The target is a bacterial ester cyclase. The site addressed here combines a largely hydrophobic, methionine-rich helical surface with neighboring loops and a few charged side chains.

Target sequence: MRRFIDEVWNKGNVDVADEIFHPEASSPSAPALPLGAEGVKFIVKMMRDAFSDYWMEITHIVAEDDRVAARFRQGGTHDGDLMGIAPTGKKVEWTEIGVLRIADGKVVESWYDVDMLGLMGQLGVGGSGGGN

The binder is a nanobody, whose starting sequence is: QVQLQESGGGSVQAGGSLTLSCAASGYTDYILRMGWFRQAPGKENEGVAAIFVIFNFPTYADSVKGRFTISRDNAKDTVYLRMNSLKPEDTAIYYCASYTRHPETGESREYWGQGTQVTVSS

Here is the predicted structure of the unmutated complex.
């Protein structure tokens, strides 16, 4: 878990995800994403483009059987395009919980719950702007 | 390229309901956001509702919050806008829009439908 966060999310070394994810790994909570590491690479590239000073840290981590669960804090300055949201210049921080299922030393399934209400509220989306 | 086709527009009396749909076709991989904009006569284009596809997270303009609901059928690349308690002020051309991001280059593109008329009479 920590190598994944440090190399892929914090440093942008997205090819490390190919070592961590099984090629057929699924994301049941985000079924629109491609299988394997390509989905996480896409999200990391998008976030780092939207937040030039992007950061993520593990606040809590637990494991049971073949599952690892972690809570994250993440944040940055919104100085790039984020899913069609023009840069607001706001410095924001939000949380996420992820659950990973491990088989044969690789991630085979992942679930993510992101505080989108908190993030979008800080950016002024859905309550204050017309640029949805 | 992505093509967006709206349907479900029409005329209704105030207090009535309509459901709009927007089907995406073509190169629909990596759609990040789909939603609805509207333009009333003499007014600027405004966002109505959108869904952040990866996070299944809907957003709404204040003027429609509580009356409109956006939803998405991932299997069909289709979004729906259920409009309840319609008011004459909701009269507009409603446009479907999508936002995509290329997975390798990071290039972003916006795609728009042709629009569908919604008319709410008092």
């Amino acid at each position: 878990m920590r190598r994944f966060i440090d190399e892929v999310w914090n440093k942008g070394n997205v090819d490390v995800a190919d070592e961590i994810f099984h090629p057929e790994a699924s994301s049941p909570s985000a079924p629109a994403l491609p299988l394997g590491a390509e989905g996480v690479k896409f999200i990391v590239k998008m976030m780092r483009d939207a937040f030039s000073d992007y950061w993520m840290e593990i606040t809590h981590i637990v494991a049971e059987d073949d599952r690892v669960a972690a809570r994250f804090r993440q944040g940055g300055t919104h100085d790039g395009d984020l899913m069609g949201i023009a840069p607001t210049g706001k410095k924001v921080e939000w949380t996420e919980i992820g659950v990973l299922r491990i088989a044969d030393g690789k991630v085979v399934e992942s679930w993510y719950d992101v505080d989108m209400l908190g993030l979008m509220g800080q950016l002024g989306v859905g309550g204050s702007g017309g640029g949805n | 390229q992505v093509q967006l086709q709206e349907s479900g527009g029409g005329s209704v009396q105030a207090g009535g309901s309509l459901t709009l749909s927007c089907a995406a076709s073509g190169y629909t991989d990596y759609i990040l956001r789909m939603g609805w904009f509207r333009q009333a006569p003499g007014k600027e284009n405004e966002g109505v509702a959108a869904i952040f596809v990866i996070f299944n997270f809907p957003t709404y303009a204040d003027s429609v919050k509580g009356r409109f609901t956006i939803s998405r059928d991932n299997a069909k690349d289709t979004v729906y806008l259920r409009m309840n308690s319609l008011k004459p002020e909701d009269t507009a051309i409603y446009y479907c829009a999508s936002y995509t991001r290329h997975p390798e280059t990071g290039e972003s593109r916006e795609y728009w439908g042709q629009g569908t008329q919604v008319t709410v009479s008092s």

Residues are numbered sequentially along each chain, not by an antibody scheme. Every structure and effect described here is computed, and none comes from a binding measurement.

The first mutant has isoleucine in place of Val53 and arginine in place of Ile54, both in CDR2, and is expected to be a much weaker binder than the start. Val53 only grazes target Ala32, whereas Ile54 rests against target Leu33, Phe42 and Ile43. The mutant cannot be placed reliably on the target. A charge among those nonpolar side chains is a plausible cause, though the edits are not separated.

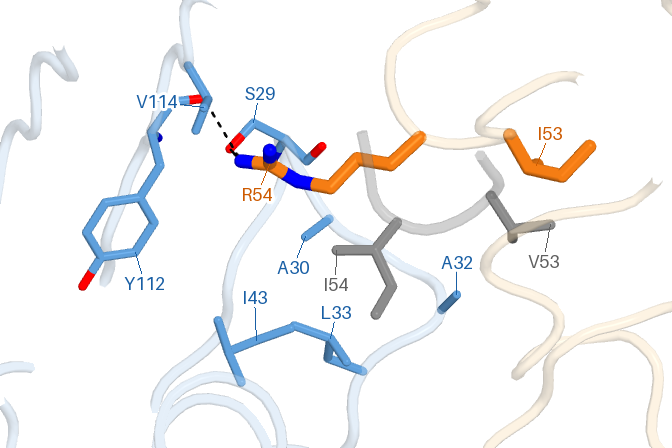
Arginine in place of Ile54 and isoleucine in place of Val53 near target Ala32, Leu33 and Ile43, with old side chains gray, new ones orange and target residues blue. In every panel, a dashed line is a polar contact in that particular model; the discussion ignores those that don't recur across predictions.

Glycine in place of Arg33 in CDR1, with leucine in place of Phe52 in CDR2, is also expected to give a much weaker binder. Arg33 lies against target Gly84, and Phe52 against target Met83, Ile85 and Met120. No dependable pose emerges, perhaps because both edits shrink side chains that support the same target loop.

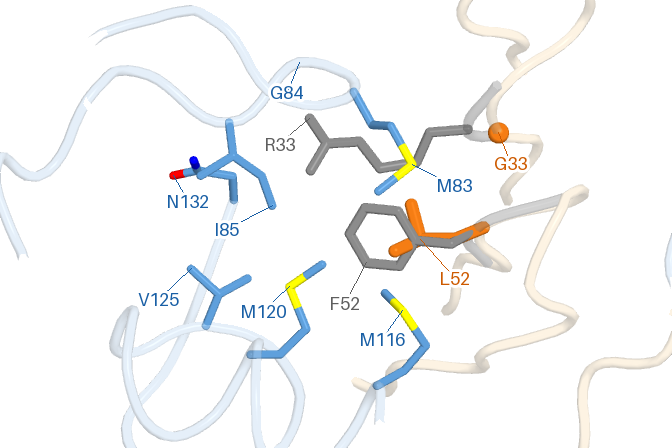
Leucine in place of Phe52 and glycine in place of Arg33, beside target Met83, Gly84 and Ile85.

With tyrosine in place of Phe57 in CDR2, predicted binding is about the same. Either ring sits against target Met116, Leu117 and Met120, so the added hydroxyl appears to offer nothing. The start remains the running best.

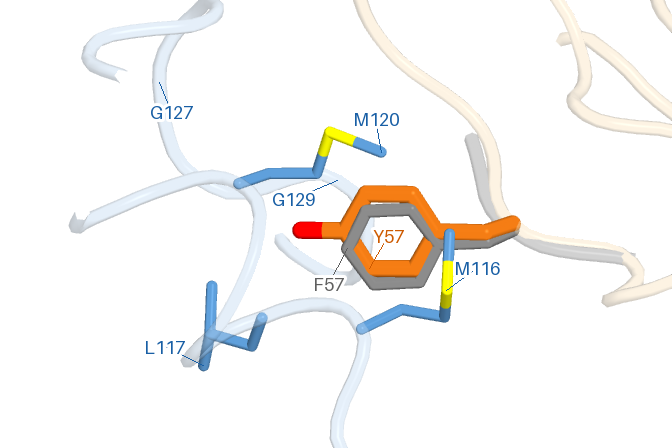
Tyrosine in place of Phe57, beside target Met116, Leu117 and Met120.

The next mutant carries arginine in place of Leu32, isoleucine in place of Ala50 and proline in place of Ile54, and is expected to be a far weaker binder. Leu32 in CDR1 meets target Phe42, Met46 and Met83, Ile54 shares that phenylalanine, and Ala50 in CDR2 has no consistent partner. The new contacts are uncertain, but arginine may suit this oily patch poorly, and proline could distort CDR2.

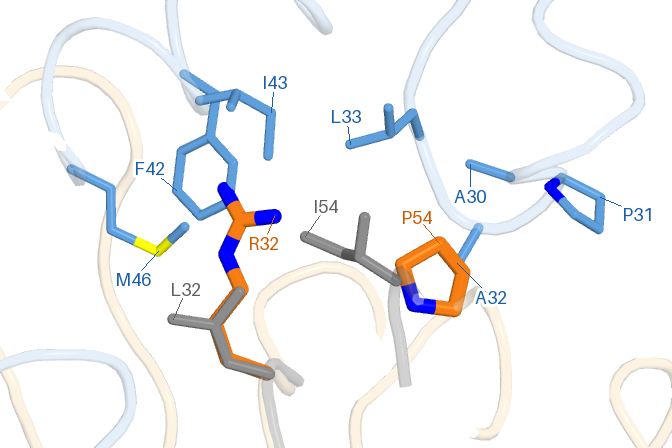
Proline in place of Ile54 and arginine in place of Leu32, laid onto the earlier design's pose near target Leu33, Phe42 and Met46.

Serine in place of Arg33, as a lone edit, is expected to make a much weaker binder. The arginine's contact with target Gly84 gives way to an unsettled pose. This isolates position 33 as sensitive, although that contact hardly explains so large a loss.

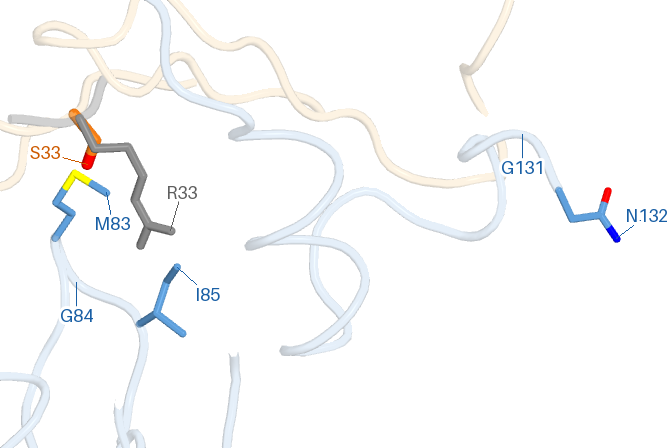
Serine in place of Arg33, near target Met83, Gly84 and Ile85.

Leucine in place of Ile54, phenylalanine in place of Tyr99 and arginine in place of Gly106 are together expected to give a stronger binder. Leu54 keeps target Leu33 but lets go of Phe42 and Ile43. In CDR3, Phe99 stays on target Gly84 while losing Met83 and the tyrosine's hydrogen bond to Asp81. Arg106, also in CDR3, reaches where glycine cannot, lying along target Lys45 and forming a salt bridge with Asp49. Elsewhere, binder Ser108 picks up a hydrogen bond to target Asp81, and binder Phe52 meets target Val125. No single edit can take the credit, and all three enter the running best.

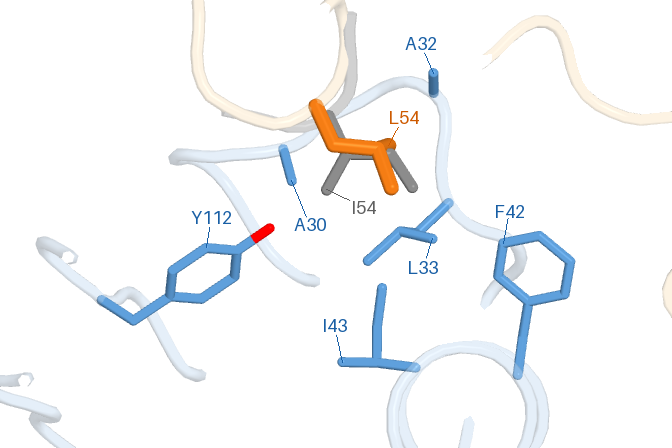
Leucine in place of Ile54, near target Leu33, Phe42 and Ile43.

A mutant with tryptophan in place of Phe57, asparagine in place of Thr59 and threonine in place of Arg106 is expected to be a far weaker binder. In the running best, these positions respectively meet the target's Met116 helix, its Gly126, and its Lys45 and Asp49. Tryptophan may be too bulky for the helix surface, but without a trustworthy pose the cause stays open.

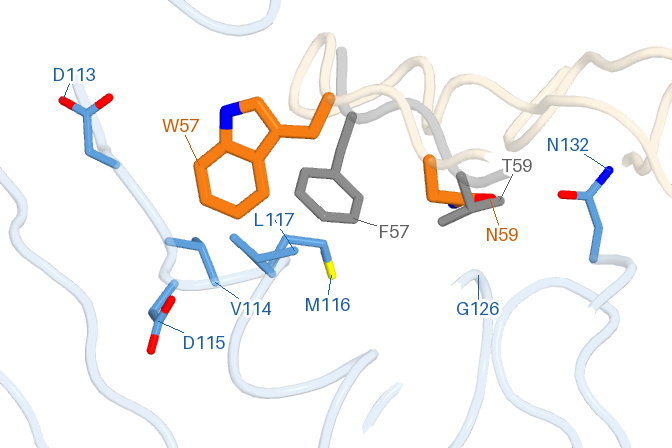
Tryptophan in place of Phe57 and asparagine in place of Thr59, near target Met116, Leu117 and Gly126.

Threonine in place of Ser108 in CDR3 is expected to yield a stronger binder. The serine's hydrogen bond to target Asp81 becomes a packing contact, and binder Arg33 gains contact with target Ile85. Threonine's extra methyl group may fill space or steady the loop, which suggests that fit can outweigh a surface hydrogen bond. The edit is carried forward.

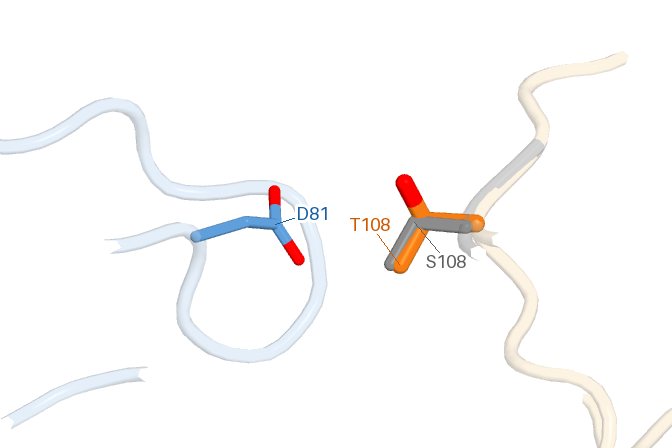
Threonine in place of Ser108, beside target Asp81.

With tryptophan in place of Arg101 and tyrosine in place of Arg106, the nanobody is expected to be a much weaker binder. Both CDR3 arginines form salt bridges with target Asp49, and Arg101 also leans on target Phe42 and Met46. The mutant finds no convincing position. Losing both positive charges, or having to accommodate two large rings, could be responsible.

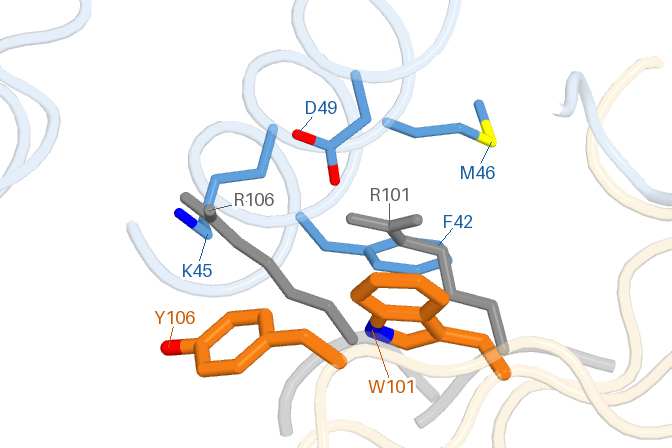
Tryptophan in place of Arg101 and tyrosine in place of Arg106, near target Phe42, Lys45, Met46 and Asp49.

Tyrosine in place of Phe57 comes up again, now on the updated running best, and this time the mutant is expected to be a weaker binder. The ring still meets target Met116, Leu117 and Met120, so the contacts do not explain the drop. An edit that is neutral in one background can be costly in another.

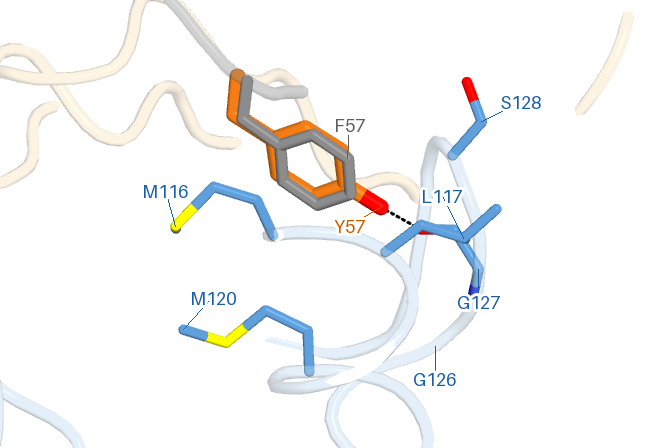
Tyrosine in place of Phe57, with target Met116, Leu117, Met120 and Gly126 to Ser128.

Isoleucine in place of Phe99, paired with aspartate in place of Arg106, is likewise expected to make a weaker binder. Ile99 still touches target Gly84, but Asp106 puts a negative charge near target Asp49, replacing a salt bridge with probable repulsion. Binder Arg33 also loses its hydrogen bond to the target's Gly84 backbone and its contact with Ile85, so charge may be only part of the explanation.

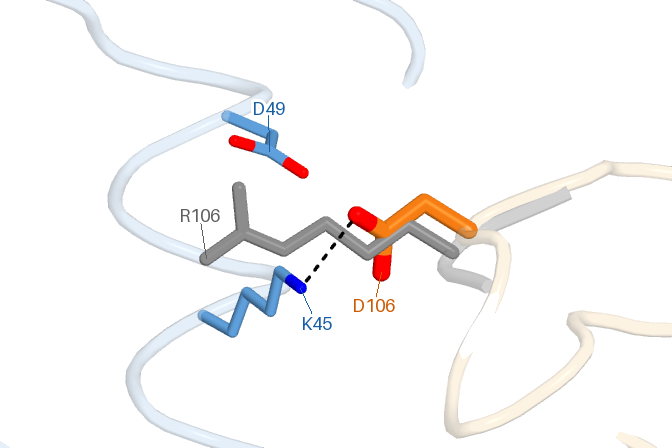
Aspartate in place of Arg106, beside target Lys45 and Asp49.

In CDR1, valine in place of Tyr30 and valine in place of Leu32 are expected to produce a stronger binder. Val30 gives up target Pro34 but keeps Phe42, while Val32 retains target Phe42 and Met83. The gains appear elsewhere: binder Arg33 settles against target Met83, binder Leu54 reaches target Phe42, and binder Arg101 hydrogen-bonds to the backbone of target Lys45. The smaller side chains may let their neighbors seat more closely. Both valines join the running best.

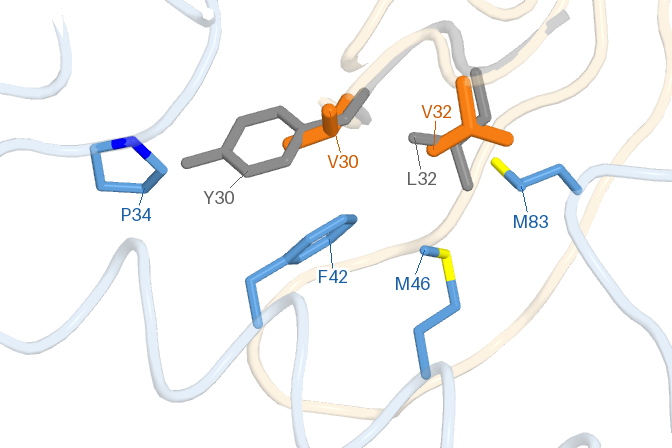
Valine in place of both Leu32 and Tyr30, near target Pro34, Phe42 and Met83.

Lysine in place of Arg33 and leucine in place of Phe52 give a mutant expected to be a weaker binder. By now Arg33 hydrogen-bonds to the backbone of target Met83, Gly84 and Asn132, and lysine keeps only the bond to Gly84. Leu52 holds target Met83, Ile85 and Met120 but loses Met116 and Val125. Although binder Leu54 gains target Met46, these conservative edits seem to sacrifice arginine's branched hydrogen bonding and phenylalanine's reach.

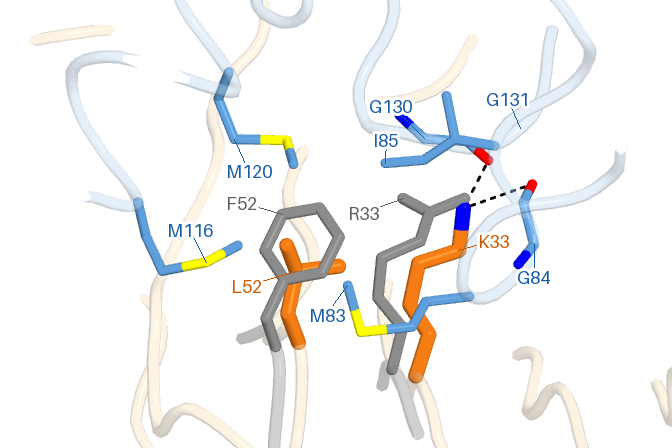
Leucine in place of Phe52 and lysine in place of Arg33, near target Met83, Gly84, Ile85 and Met120.

With tyrosine in place of both Phe99 and Arg101, the binder is expected to be about as strong as the running best. Tyr99 stays on target Gly84. Tyr101 covers target Phe42, Lys45 and Met46, bonds to the helix backbone, and replaces the salt bridge to target Asp49 with a hydrogen bond. Nearby gains and losses may cancel: binder Thr108 acquires a hydrogen bond to target Asp81, for example, while binder Arg33 loses packing against target Met83 and Ile85. Neither edit is kept.

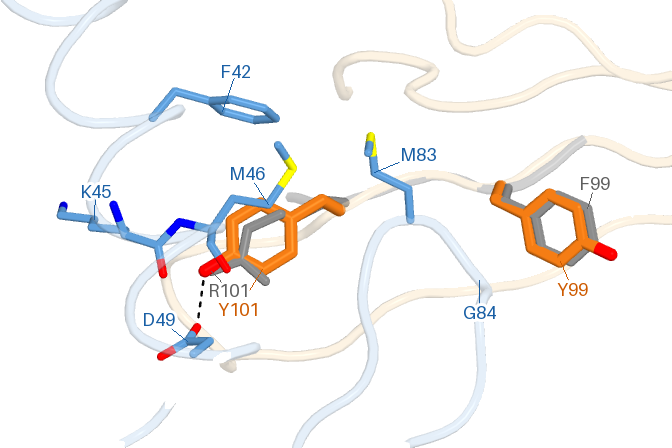
Tyrosine in place of both Arg101 and Phe99, near target Phe42, Met46, Asp49 and Gly84.

At the same positions, serine in place of Phe99 and asparagine in place of Arg101 are expected to give a far weaker binder. Ser99 has no lasting contact, and Asn101 retains only target Phe42. Binder Arg33 and Phe52 lose some packing too. These short polar side chains probably cannot span the gap that rings or arginine fill.

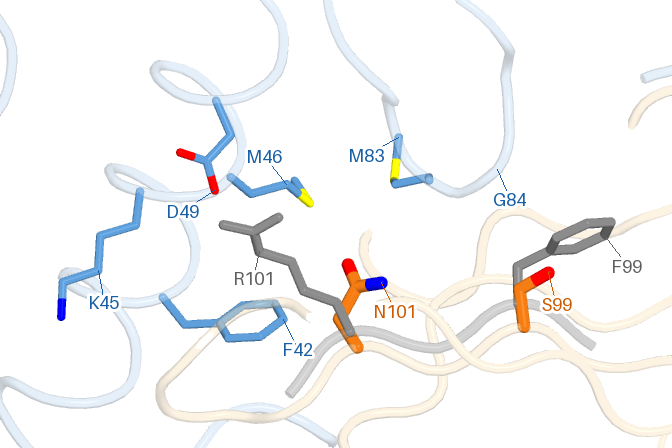
Asparagine in place of Arg101 and serine in place of Phe99, near target Phe42, Asp49 and Gly84.

Glycine in place of Arg106 restores the starting residue and leaves expected binding essentially unchanged. The contact with target Lys45 and the salt bridge to target Asp49 both vanish, suggesting that they add little here, perhaps because binder Arg101 already pairs with that aspartate. The running best keeps its arginine.

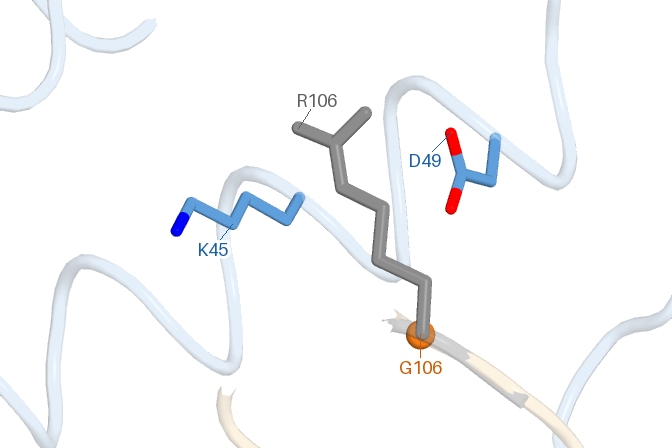
Glycine in place of Arg106, beside target Lys45 and Asp49.

The best design overall carries Val30, Val32, Leu54, Phe99, Arg106 and Thr108. It is expected to be a much stronger binder than the start, with moderate confidence in its modelled interface.

Its sequence is: QVQLQESGGGSVQAGGSLTLSCAASGYTDVIVRMGWFRQAPGKENEGVAAIFVLFNFPTYADSVKGRFTISRDNAKDTVYLRMNSLKPEDTAIYYCASFTRHPETRETREYWGQGTQVTVSS

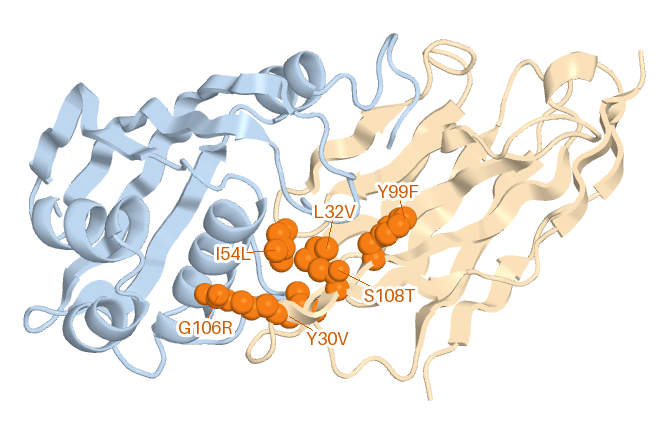
The whole final complex, with the target pale blue, the binder pale orange and side chains that differ from the start as orange spheres.

Against this target, the predictions favor a hydrophobic center with well-placed polar contacts around it. Binder Phe52, Phe55 and Phe57 cover the surface around target Met83, Met116 and Met120, though Phe55 is never varied. Binder Arg33 grips the backbone of the target loop at Met83 and Gly84, and has the clearest individual evidence of being needed. Around target Phe42, modest aliphatic side chains at binder positions 30, 32 and 54 are favored, on the evidence of combined edits.

In CDR3, the predictions favor an aromatic ring at 99, threonine at 108 beside target Asp81, and a long side chain at 101 that can both pack and bond to target Asp49, as arginine and tyrosine do. Position 106 accepts arginine or glycine. The changes to avoid, mostly inferred from combined edits, are charges in the hydrophobic patch, an acid near target Asp49, smaller side chains at binder positions 33, 52, 99 and 101, and a larger or more polar ring at 57.